# Shaping a minibinder for Pseudomonas Immunity protein 50

The target is Immunity protein 50 from Pseudomonas, or possibly one domain of it. The site, met here by a 65-residue minibinder, spans strands, loops and a helical face, and mixes hydrophobic side chains with charged ones. Every structure and outcome below is predicted, and none rests on a binding measurement.

Target sequence: MGLITVEVSIEDLPITPTLMWSGIPLFDVGDGIRLVDYCKNNNIAILGIEGFKVKGSKRVPDMDCIVDFSSSLNEMNFALKSIDASRAIIENMSGSGIMMEFVLVRV

Starting binder, the first working design: MSVPERRAARLERLFQEYKEEAGSPEAIALAEERLRNPLVVTDPNGFTFRAFGVSEEAEEIRRRL

Backbone model:
């Protein structure tokens, strides 16, 4: 295992996002849980989750739904820990209509 | 660019998007302060991560740690 991380493109995965926003895959809560489960089963780590409210032709970041795991990237079992944290966060998302972008890496 | 540097740049871009749609200078200032001083959350597994919430609910989570 090296210290080098490689970002994973969601378009390379057999995962259907809830919608595509200007080429960016976005996931509602349910689809986000499915993505997290896929990552767990495929040893893909999550570096961050970024939430948006989508209104018509605009998306607005929701500061309450932005998390960053990268400061703990060097922890043992980062992949599993980031997966477990992500599931808990998504399950507790408030606000109707939240859409999420995920940053995925292999460590 | 390293992973931490790319994350920081990405968070800055999200903040700029937020600023364009925020309803007040006060909301913008609070979000900027949170970006510079994120909430540090420790989950039940002892895993720590950063959160950027600006609501009272997000601040209450930080205080419990």
């Amino acid at each position: 295992m090296g210290l080098i991380t490689v970002e994973v493109s969601i378009e390379d995965l057999p995962i259907t996002p809830t919608l595509m926003w200007s080429g960016i895959p976005l996931f509602d809560v349910g689809d986000g849980i499915r993505l997290v489960d896929y990552c767990k089963n495929n040893n893909i780590a999550i570096l961050g989750i970024e939430g948006f409210k989508v209104k018509g032709s605009k998306r607005v970041p929701d500061m309450d739904c932005i998390v960053d795991f990268s400061s703990s990237l060097n922890e043992m079992n980062f992949a599993l820990k980031s997966i477990d944290a992500s599931r808990a966060i998504i399950e507790n998302m408030s606000g109707s209509g939240i859409m999420m972008e995920f940053v995925l890496v292999r460590v | 660019m390293s992973v931490p540097e790319r994350r920081a740049a990405r968070l800055e871009r999200l903040f700029q998007e937020y600023k364009e749609e925020a309803g007040s200078p006060e909301a913008i200032a609070l979000a900027e302060e949170r970006l510079r001083n994120p909430l540090v959350v420790t989950d039940p597994n002892g895993f720590t991560f950063r959160a950027f919430g600006v609501s009272e609910e997000a601040e209450e989570i930080r205080r419990r740690l």

## F49P

What does F49P do in the binder's second strand? The mutant ranks far worse. Phenylalanine lies against target V67, F69, A85 and I89, whereas proline reaches only F69. Proline also lacks a backbone NH and may distort the strand.

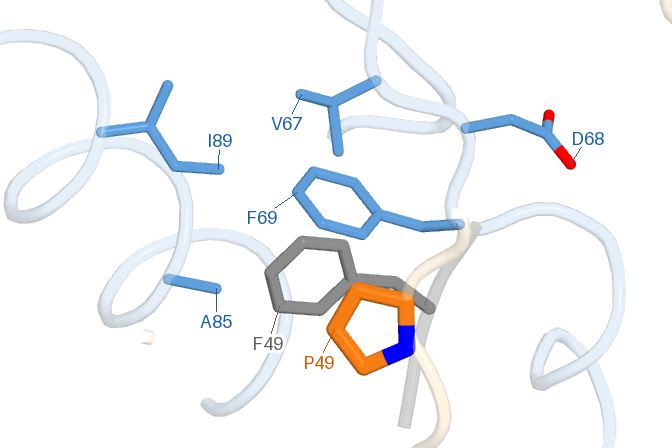
F49P, old side chain gray and new one orange, with target V67, F69, A85 and I89 in blue. Throughout, dashed lines are the polar contacts of just the one model drawn; some don't hold up in repeat predictions, and the text doesn't count them.

## R10Y, D43L, F49V and S55R

How do R10Y, D43L, F49V and S55R fare together? They are predicted to destabilize the complex greatly. Binder Y10 hydrogen-bonds to target E101 but forfeits arginine's salt bridges to E50 and E101. Valine keeps only target F69, R55 loses serine's hydrogen bonds to target D64, and position 43 stays peripheral. No single cause can be isolated.

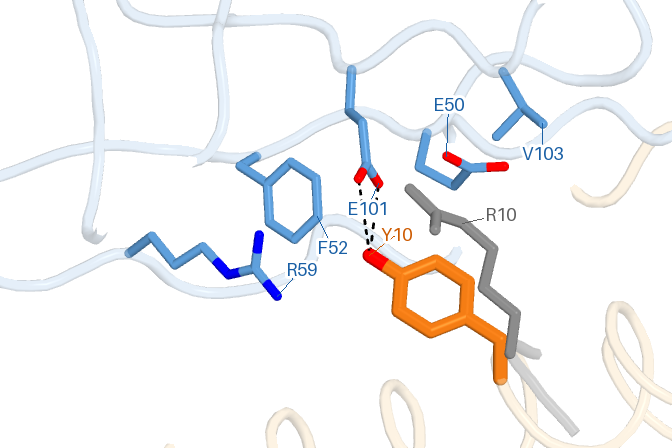
R10Y with target E50, E101 and V103.

## R10Q

What follows from R10Q in the first helix? The ranking hardly moves. Glutamine only grazes target E7 and V103, and the salt bridges to E50 and E101 vanish. They appear dispensable, though new contacts along the helix may compensate.

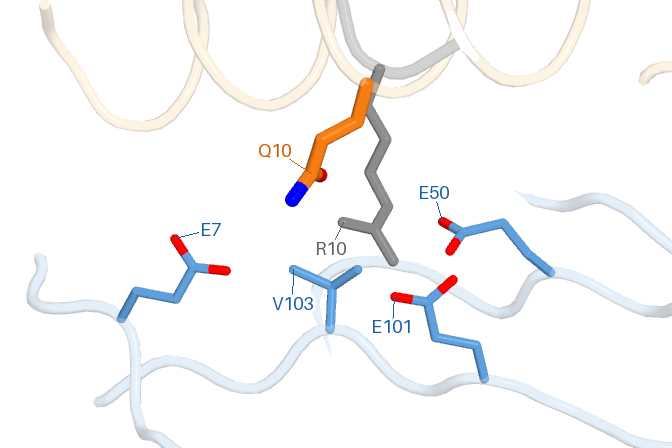
R10Q with target E7, E50, E101 and V103.

## F49Y

Does adding a hydroxyl through F49Y matter? This mutant ranks about the same, and phenylalanine stays. Tyrosine loses target A85 but still covers V67, F69 and I89, suggesting that either ring suits this hydrophobic patch.

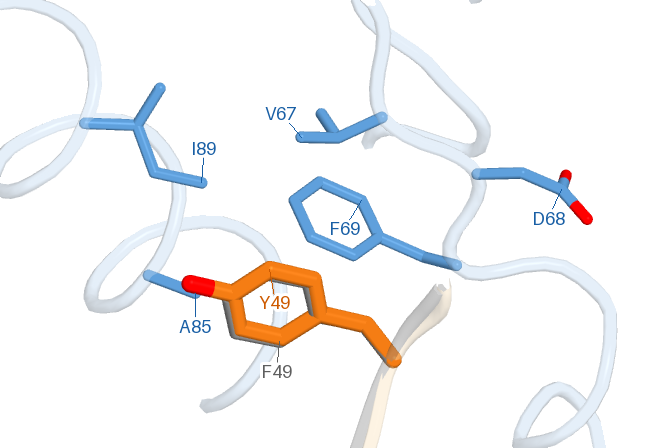
F49Y with target V67, F69, A85 and I89.

## R7Y, A31M, F52M and V54L

What happens with R7Y, A31M, F52M and V54L? The combination ranks far worse. Binder Y7 replaces salt bridges to target E50 and D68 with hydrogen bonds and wider packing, while L54 loses target M63 and its backbone bond to D64. Both methionines preserve their predecessors' contacts, so the cause is unclear.

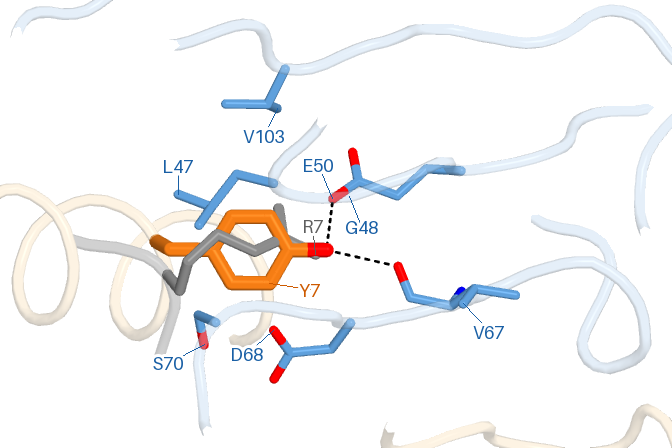
R7Y with target L47, G48, E50, D68 and V103.

## L14W and F47H

How does the complex respond to L14W with F47H? A large destabilization is predicted. Tryptophan extends leucine's contacts to target P61, D62, M63 and I66. Histidine, however, retains only target F69 and K81, giving up S72, F78, S82 and A85. A smaller, polar ring may suit that pocket poorly, although tryptophan's bulk could also contribute.

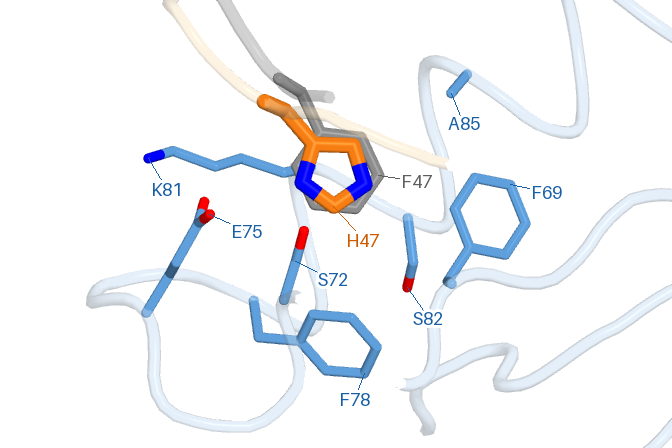
F47H with target F69, F78, K81 and A85.

## N45D, F49R, R50E and F52A

Where do N45D, F49R, R50E and F52A leave the binder? It ranks far worse. Binder D45 gains a salt bridge to target K81, but R49 loses target V67, A85 and I89, and binder E50 sits near the likewise negative target D68. Lost hydrophobic contact and charge repulsion are both plausible causes.

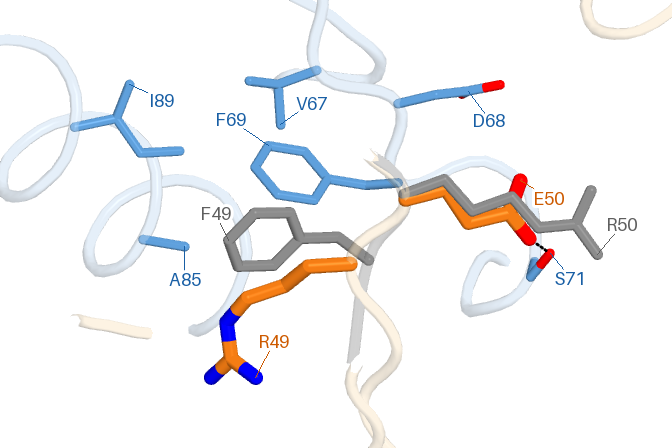
F49R and R50E with target V67, D68, F69, S71 and I89.

## R7Y and V54L

What do R7Y and V54L do as a pair? The mutant ranks better and becomes the working design. Tyrosine gives up arginine's salt bridges but keeps target L47 and S70, adds G48 and V103, and hydrogen-bonds to E50. Leucine holds valine's contacts with target M63 and D64. The ring's broader packing may help, though neither substitution is tested alone. The earlier setback with this pair evidently involves A31M, F52M or both.

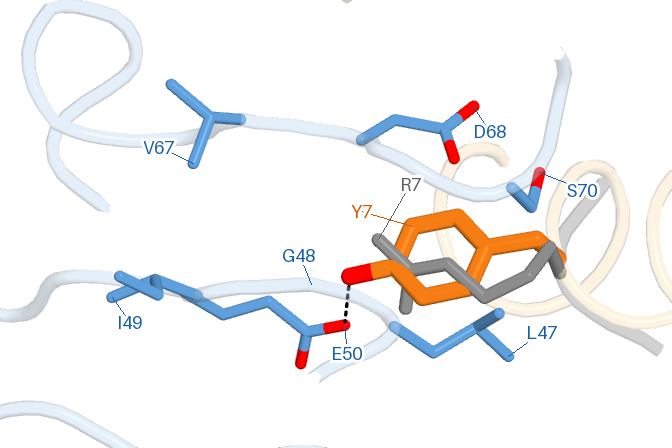
R7Y with target L47, G48, E50, D68 and S70.

## V3Y, G53P, I61F and R64S

What comes of V3Y, G53P, I61F and R64S? They are predicted to stabilize the complex, and all are carried forward. Binder Y3 adds target T5 to L47 and L73, while F61 meets target N92 as isoleucine does. Positions 53 and 64 make little or no contact, and binder F52 loses its backbone bond to target I66. Added packing or a proline-stiffened loop could explain the gain.

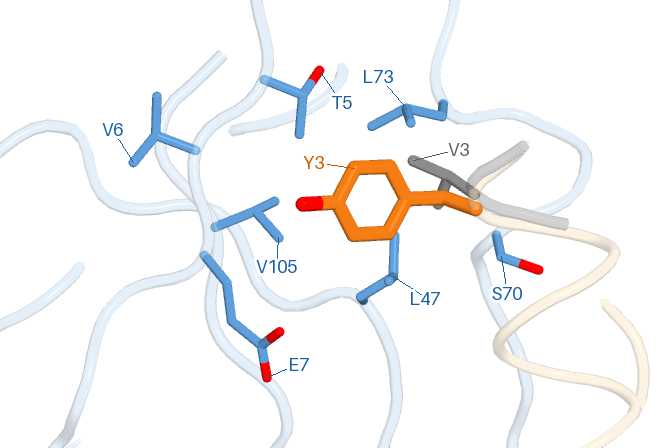
V3Y with target T5, L47 and L73.

## F52V

How does F52V affect the binder's loop? The mutant ranks worse. Valine still touches target M63 and I66 but no longer D68, so the ring's longer reach seems useful.

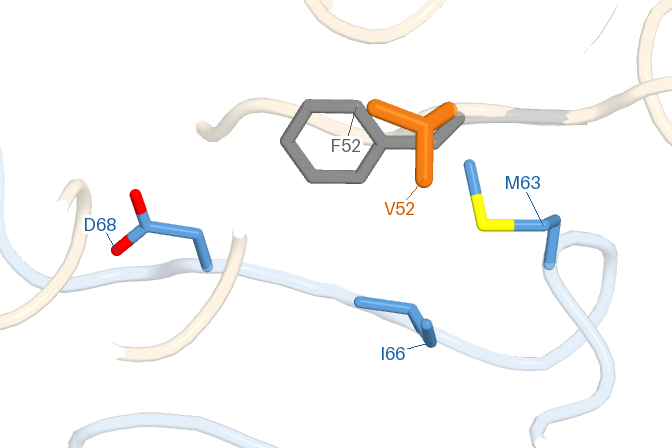
F52V with target M63, I66 and D68.

## Y7W and F49A

What if Y7W accompanies F49A? The pair ranks far worse. Tryptophan loses target L47, S70 and V103, along with the hydrogen bond to E50. Alanine falls short of target V67 and I89. Either loss could matter.

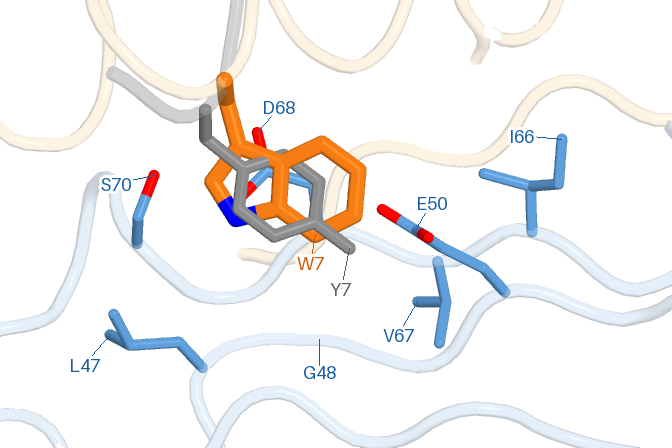
Y7W with target L47, G48, E50, D68 and S70.

## F49L

Can leucine stand in for the ring through F49L? The substitution is predicted to destabilize the complex sharply. Leucine keeps target V67 and F69 but misses I89, and binder F47 slips from target A85. Hydrophobic character alone seems insufficient here.

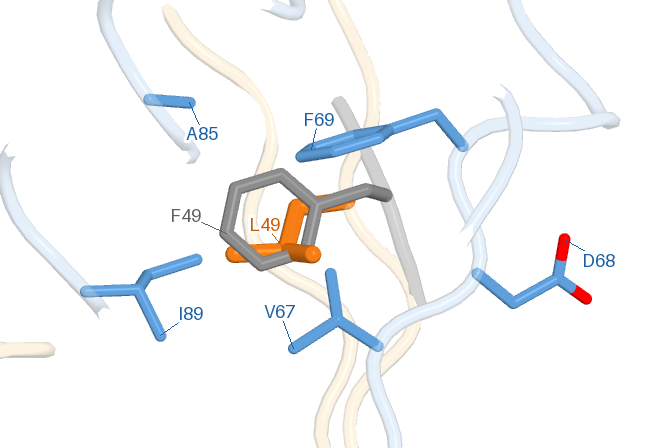
F49L with target V67, F69, A85 and I89.

## E21I and F52A

What is the effect of E21I with F52A? This mutant ranks far worse. Isoleucine cannot keep glutamate's salt bridge to target K58. Alanine restores the backbone bond to target I66 but sheds the ring's packing against M63, I66 and D68. Binder L54 also loses its contacts, suggesting a shifted loop.

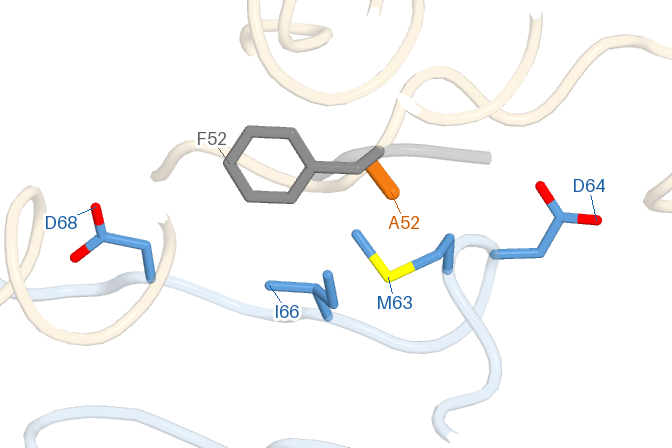
F52A with target M63, D64, I66 and D68.

## R62Y

What does R62Y do in the third helix? It ranks better and joins the working design. Like arginine, tyrosine hydrogen-bonds to the backbone of target D64, but it also rests against V67 and I89. The gain probably comes from covering more of the hydrophobic patch that binder F49 occupies while preserving the polar link.

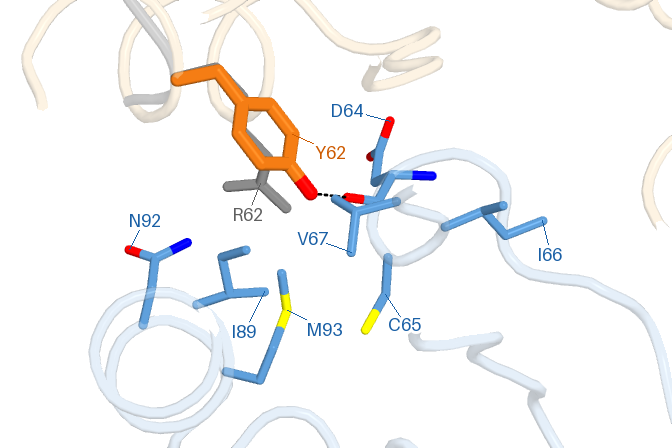
R62Y with target D64, V67 and I89.

## L11F and F49I

How do L11F and F49I perform? Together they are predicted to destabilize the complex severely. Binder F11 makes firmer contact with target D68, but I49 misses target I89, and binder Y3 and Y7 lose some packing. The resemblance to F49L points toward position 49 without clearing L11F.

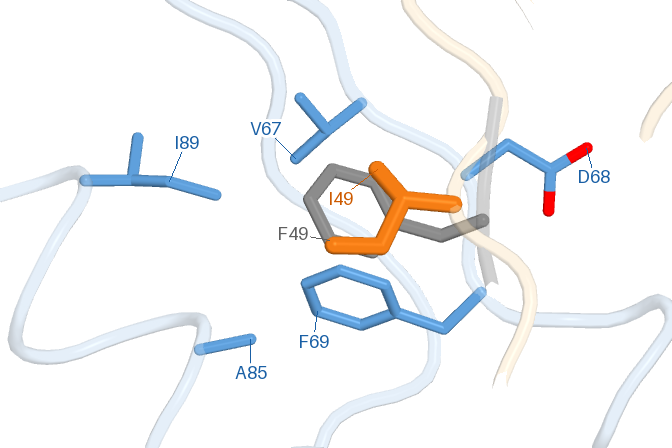
F49I with target V67, F69 and I89.

## P4A

Does P4A make a difference? The ranking is essentially unchanged, and proline stays. Alanine only brushes target S70, so proline's closer contact there probably adds little.

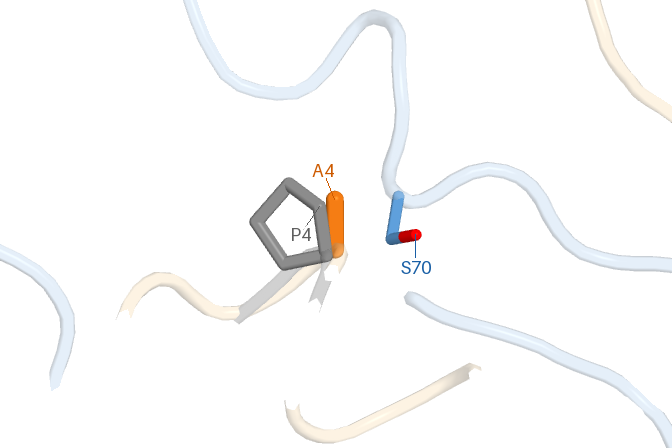
P4A with target S70.

## N45V and P53I

What do the loop substitutions N45V and P53I bring? The mutant ranks far worse. Valine loses asparagine's hydrogen bond to target D84, and binder Y62 loses its bond to target D64. Isoleucine, like proline, only skims target M63 and D64, so any effect it has may come through loop shape.

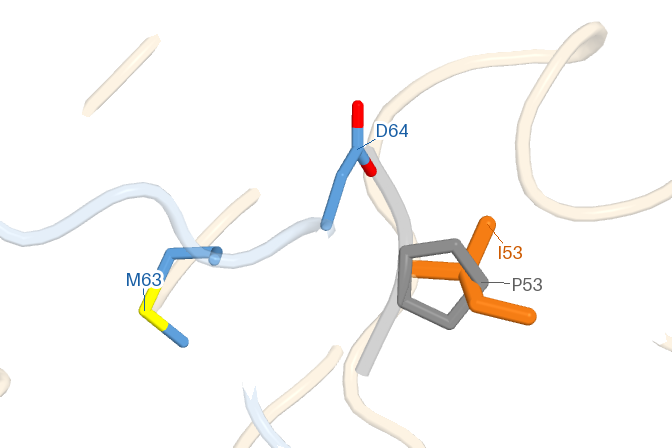
P53I with target M63 and D64.

## The resulting design

The best design carries V3Y, R7Y, G53P, V54L, I61F, R62Y and R64S. It ranks far better than the start, and its interface is predicted with confidence.

Final sequence: MSYPERYAARLERLFQEYKEEAGSPEAIALAEERLRNPLVVTDPNGFTFRAFPLSEEAEEFYRSL

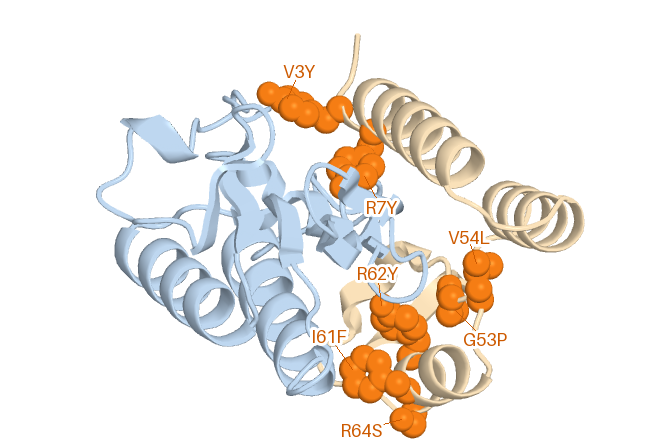
The final complex, target pale blue and binder pale orange, with side chains that differ from the start as orange spheres.

## What this target wants from a binder

The predictions favor aromatic rings on the target's hydrophobic patches. Binder position 49 is the clearest case: phenylalanine or tyrosine spans target V67, F69 and I89, and tyrosine at binder position 62 extends that coverage while hydrogen-bonding to target D64. Phenylalanine also outranks valine at binder position 52. Combined substitutions give less direct support to binder F47, against target F69 and F78, and to binder Y3 and Y7, around target L47.

The favored design retains polar links too: backbone bonds from binder T48 and R50 to target S72 and D68, and hydrogen bonds from binder L54 and S55 to target D64. Binder P4 and R10 appear more forgiving.

The predictions argue most strongly against a nonaromatic residue at binder position 49, and also against shrinking position 52. More tentatively, they disfavor histidine at 47, replacing binder N45 and P53 together with branched hydrophobic residues, and placing a negative charge beside target D68.